Researcher: The target is a glutaredoxin domain-containing protein: MGLLASRPSGSAMDIESTISENDMVVFATSTCPFCAQAISRLQQEGFEPKVIYLDGATRSVLASKTGQTSVPQVFVKSQFIGGCNDGGLGGTLPLLANGTIKEMMES

The starting nanobody, numbered sequentially along its chain, is: QVQLQESGGGLVAAGGSLRLSCAASGNISSIILTGWYRQAPGKERELVASITRYGDTNYADSVKGRFTISRDNAKNTVYLAMASLKPEDTAVYYCAALRPRPSYSGPSRYKLENYWGQGTQVTVSS

Modeller: Every structure and outcome here comes from computational prediction, not from measurement.

Researcher: What do the binder mutations I32L and N58D do in the first round?

Modeller: Predicted affinity falls, so the starting design remains the current lead. In CDR1, I32 rests against target E103 and M104, while N58 in CDR2 only grazes the target. The variant has no reliable pose, so neither the reshaped side chain nor the added charge can be singled out.

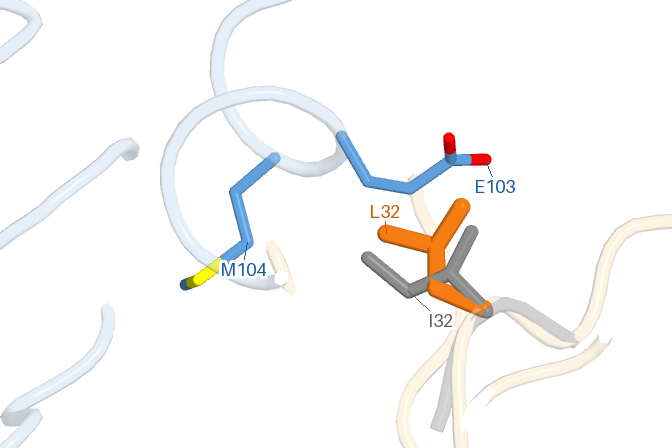
I32L overlaid on the earlier pose near target E103 and M104, with the old side chain gray, the new one orange and target residues blue. These views use one predicted model apiece and draw its polar contacts as dashes; the description keeps to bonds found in a majority of the models.

Researcher: What about T52E with L98I?

Modeller: Predicted affinity falls sharply, with no dependable pose. L98 in CDR3 sits against target Q79 and M104, and T52 in CDR2 skims target N98 and T100. Isoleucine branches closer to the backbone and may fit poorly, or glutamate may bring unwelcome charge.

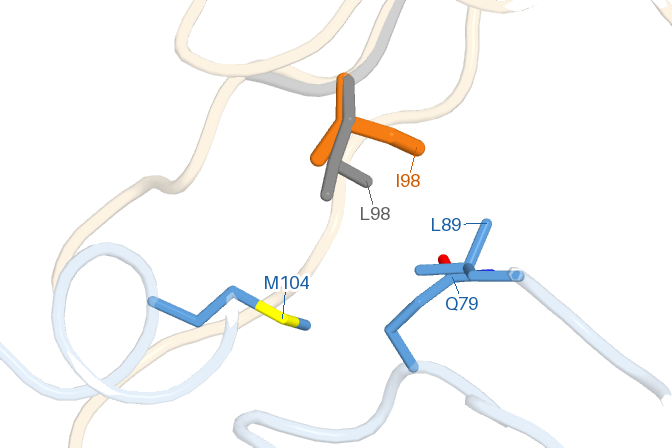
L98I overlaid on the earlier pose, with target Q79, L89 and M104.

Researcher: And G106H with K111Q, both in CDR3?

Modeller: Predicted affinity holds about level, and neither is kept. H106 meets target S20 and E21, which glycine hardly reached. Q111 keeps lysine's contact with target S78 and adds a hydrogen bond. Extra contacts evidently need not bring a gain.

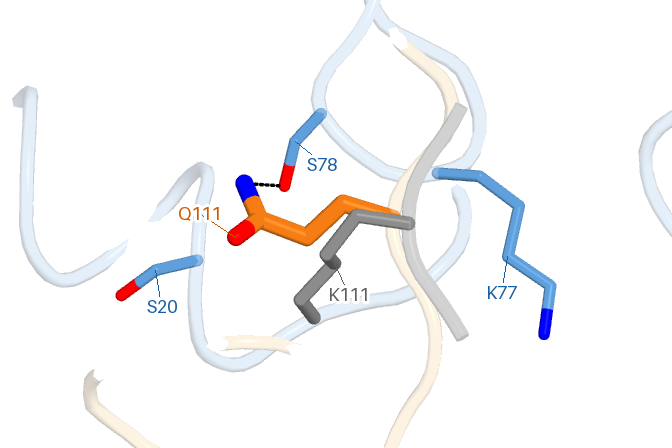
K111Q with target S20, K77 and S78.

Researcher: How do S108Y and L112Q fare?

Modeller: There is a large fall in predicted affinity, and the binder's placement becomes uncertain. In the current lead's CDR3, S108 hydrogen-bonds to target K77, while L112 pairs backbones with K77 and lies against it and target M104. Tyrosine may disrupt serine's bond, and polar glutamine may suit leucine's greasy contact poorly.

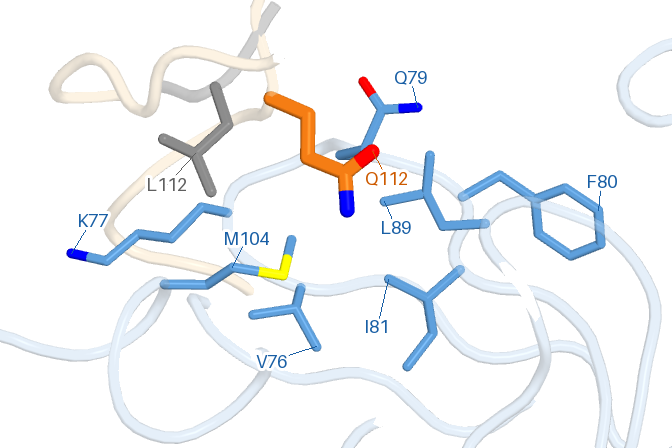
L112Q overlaid on the earlier pose, with target residues including K77, Q79 and M104.

Researcher: What happens with L98K and L112V?

Modeller: Predicted affinity falls steeply. Both leucines touch target M104, so a charge at one position and a shorter side chain at the other could break up a shared hydrophobic patch. No trustworthy pose is available to confirm that.

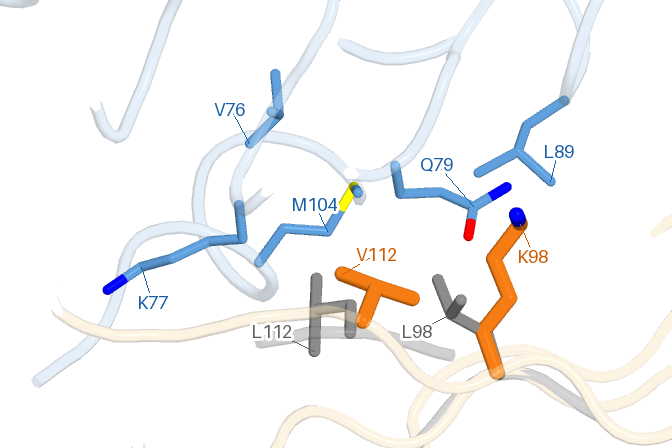
L112V and L98K overlaid on the earlier pose, near target K77, Q79 and M104.

Researcher: And L98E with L112F?

Modeller: Again predicted affinity falls a long way, without a settled pose. Glutamate would probably be costly to bury beside target M104, and phenylalanine may crowd the space leucine fills by target K77.

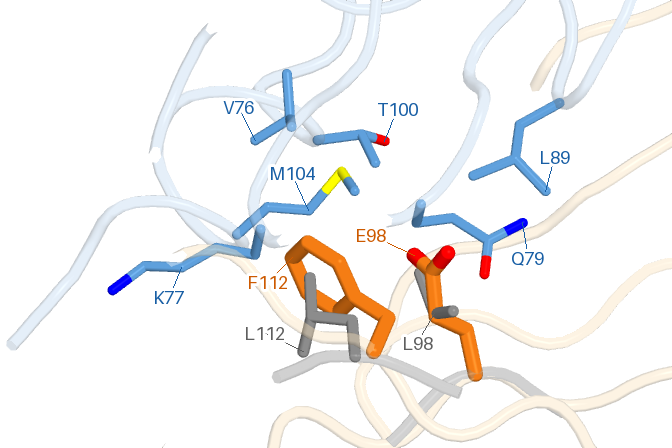
L112F and L98E overlaid on the earlier pose, near target K77, Q79 and M104.

Researcher: What do P100R and N114L do in CDR3?

Modeller: Predicted affinity rises, and this becomes the current lead. P100 had no consistent contact, whereas R100 hydrogen-bonds to the backbone of target E103 and E106 and leans on E106. Arginine plausibly suits the exposed carbonyls near this helix end. L114 makes a hydrophobic contact with target L89, which asparagine only brushed.

Elsewhere, binder T52 gains contact with target N98, and binder Y110 with target S107. The backbone bond of binder L112 moves from target K77 to Q79, and binder I32 loses target M104. The two mutations' contributions cannot be separated.

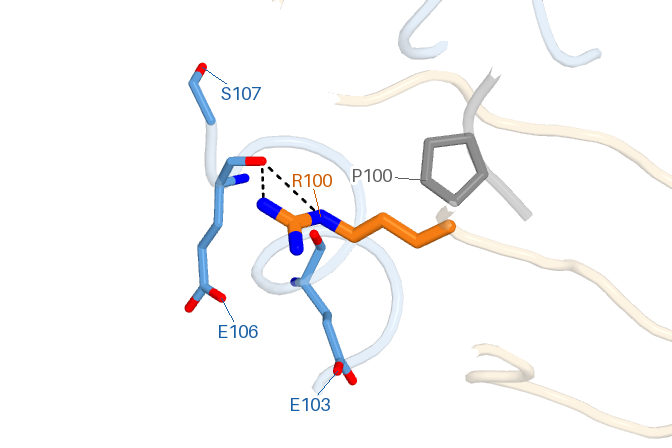
P100R with target E103, E106 and S107.

Researcher: From that lead, what about L98F and L114G?

Modeller: They bring a large fall in predicted affinity and leave no reliable pose. Phenylalanine may be too bulky against target Q79 and M104, while glycine removes the side chain that meets target L89.

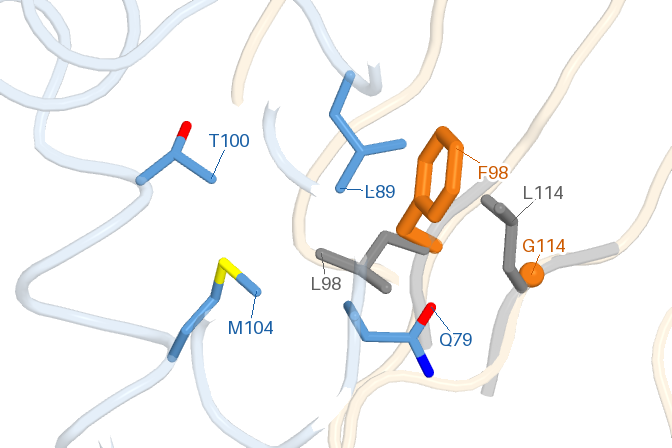
L98F and L114G overlaid on the earlier pose, near target Q79, L89 and M104.

Researcher: And L98F paired with I32Q?

Modeller: Predicted affinity falls heavily here too, with the pose unresolved. L98F is the common suspect, but swapping the hydrophobic I32 for glutamine beside target E103 could also contribute.

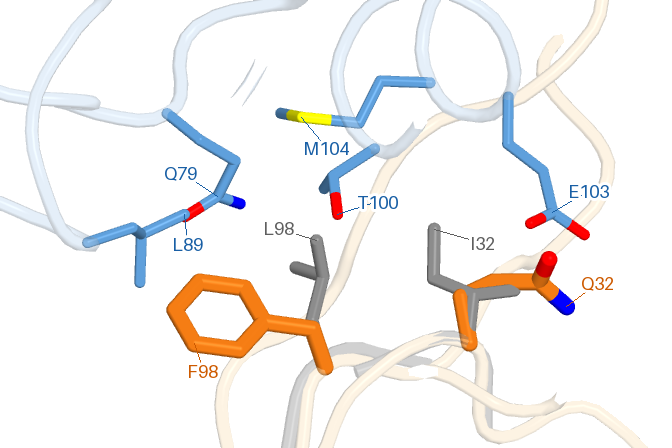
L98F and I32Q overlaid on the earlier pose, near target Q79, E103 and M104.

Researcher: What comes of S50R with L112G?

Modeller: Predicted affinity falls far below the current lead's, and the binder cannot be placed with confidence. Glycine strips away leucine's packing against target K77, Q79 and M104 and may loosen CDR3. In CDR2, S50 scarcely reaches target N98, but a long arginine might not fit there.

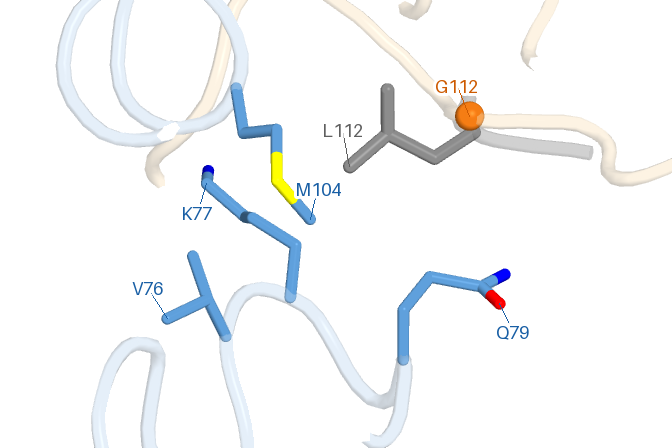
L112G overlaid on the earlier pose, near target K77, Q79 and M104.

Researcher: How about I32Y and R100S?

Modeller: The result is a steep fall in predicted affinity. Serine is probably too short for arginine's bonds to the backbone of target E103 and E106, and tyrosine may crowd E103 where isoleucine fits. Without a credible pose, both remain inferences.

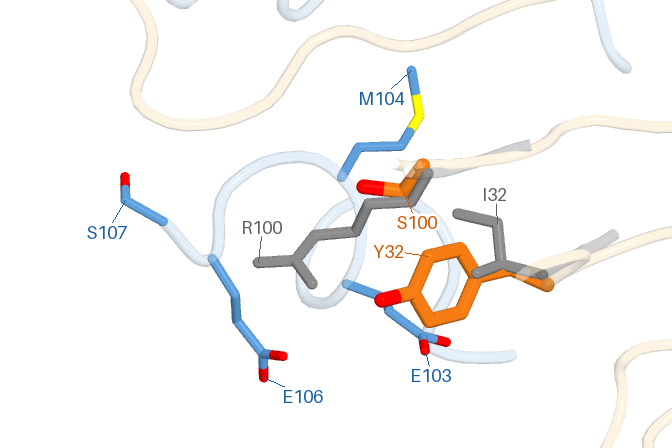
I32Y and R100S overlaid on the earlier pose, near target E103, M104 and E106.

Researcher: And T52L with L112W?

Modeller: Predicted affinity falls sharply, leaving the pose in doubt. Leucine replaces a small polar residue against target N98, and tryptophan may overfill the site between target K77, Q79 and M104.

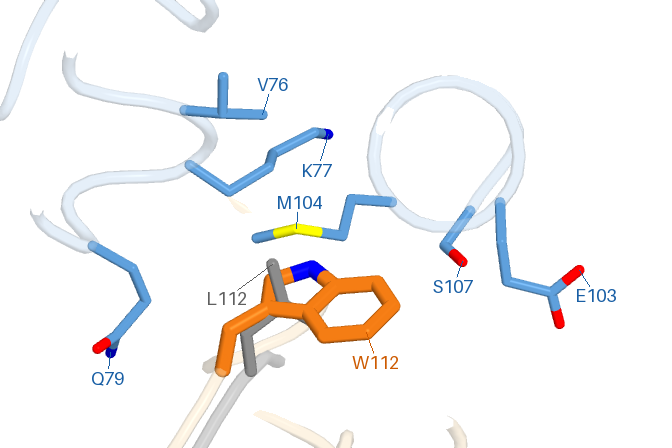
L112W with target residues including K77, Q79 and M104.

Researcher: What do D56I and N58D do in CDR2?

Modeller: Predicted affinity rises greatly, making this the current lead. I56 lies against target N98, as aspartate did, and D58 hydrogen-bonds to N98, which asparagine only skimmed. A carboxylate is a good partner for that amide, and isoleucine may be easier to bury than a charge. N58D also appeared in the first round's fall, in a different combination, so the credit belongs to the pair.

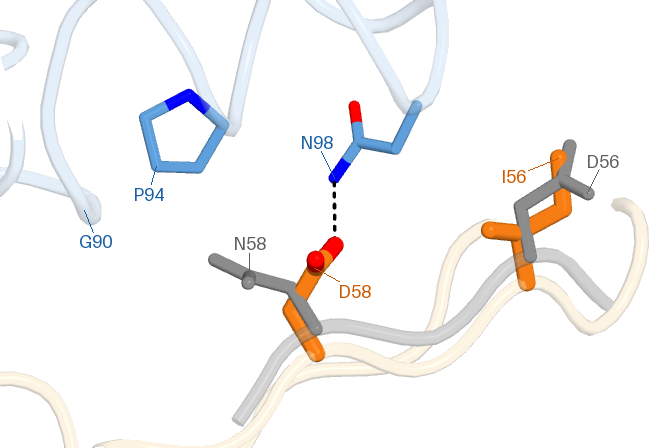
N58D and D56I with target G90, P94 and N98.

Researcher: On that background, what about I32L and G106D?

Modeller: Predicted affinity falls, and both are dropped. L32 still touches target E103, and binder position 106 has no stable contact before or after. The losses lie in the framework: binder Y37 gives up its packing and hydrogen bond with target L89, and binder E44 leaves target Q68. The binder may shift subtly, though the local contacts don't show why.

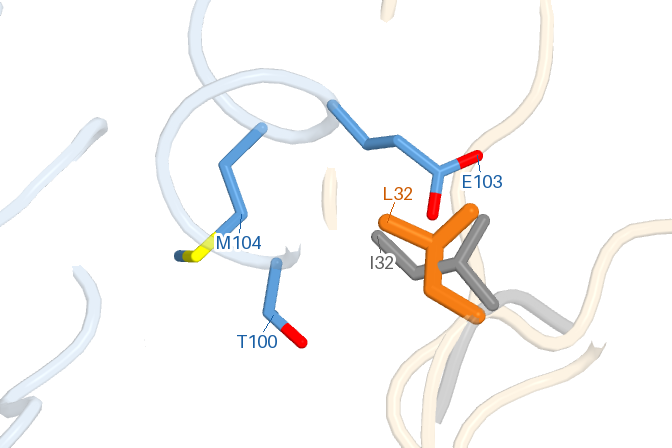
I32L with target T100, E103 and M104.

Researcher: And G106D with I28V in CDR1?

Modeller: Predicted affinity is essentially unchanged, so the current lead stays. Neither position steadily engages the target, before or after. Binder E44 again loses target Q68, so that contact seems dispensable, and I32L looks the likelier cause of the previous round's fall.

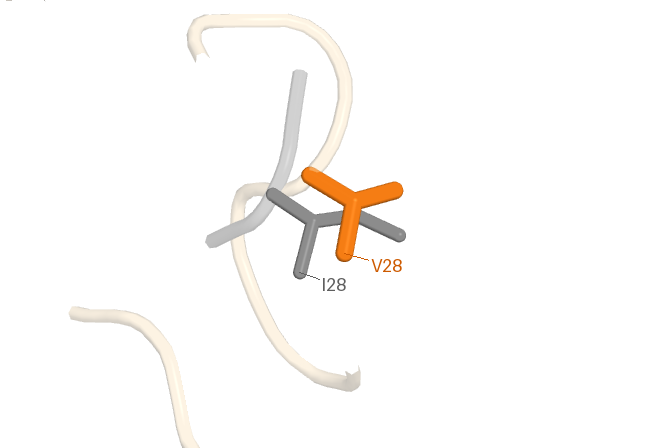
I28V, with no target residue close enough to draw.

Researcher: What about S103V and Y104P in CDR3?

Modeller: Predicted affinity stays about the same, and neither is carried forward. Old and new residues alike lack lasting target contacts, which probably explains the tolerance.

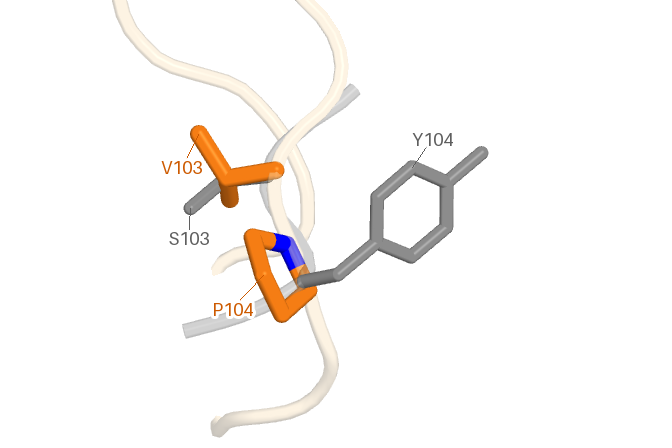
S103V and Y104P, with no target residue close enough to draw.

Researcher: Which design is best overall?

Modeller: The one carrying D56I, N58D, P100R and N114L, with a confidently modelled interface and predicted affinity far above the start: QVQLQESGGGLVAAGGSLRLSCAASGNISSIILTGWYRQAPGKERELVASITRYGITDYADSVKGRFTISRDNAKNTVYLAMASLKPEDTAVYYCAALRRRPSYSGPSRYKLELYWGQGTQVTVSS

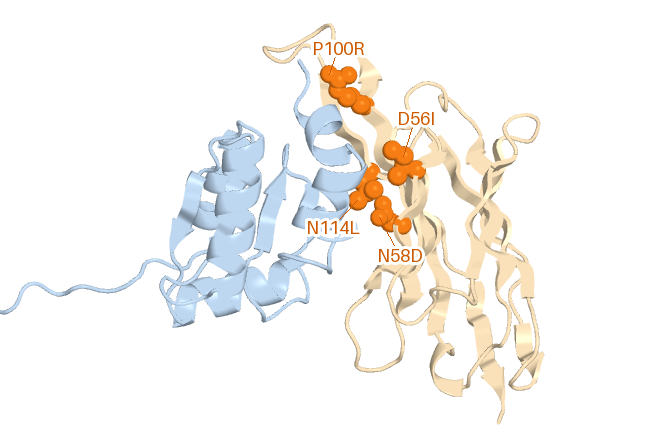
The final complex, with the target pale blue, the binder pale orange and the side chains that differ from the start as orange spheres.

Researcher: What does this target want from a binder?

Modeller: The predictions favor leucines at binder positions 98 and 112 around target M104, and another at 114 against target L89. Around them, they favor arginine at 100 to reach the backbone of target E103 and E106, and isoleucine at 56 with aspartate at 58 beside target N98. Binder I32 seems best retained. Binder R53 forms a salt bridge with target E103, and binder L33 and Y37 meet target T100 and L89 respectively, though these three are never varied.

The predictions disfavor changing the charge, size or branching of binder L98 and L112, although every such mutation comes paired with another. They show little to gain from the mutations tried at binder positions 28, 103, 104, 106 and 111.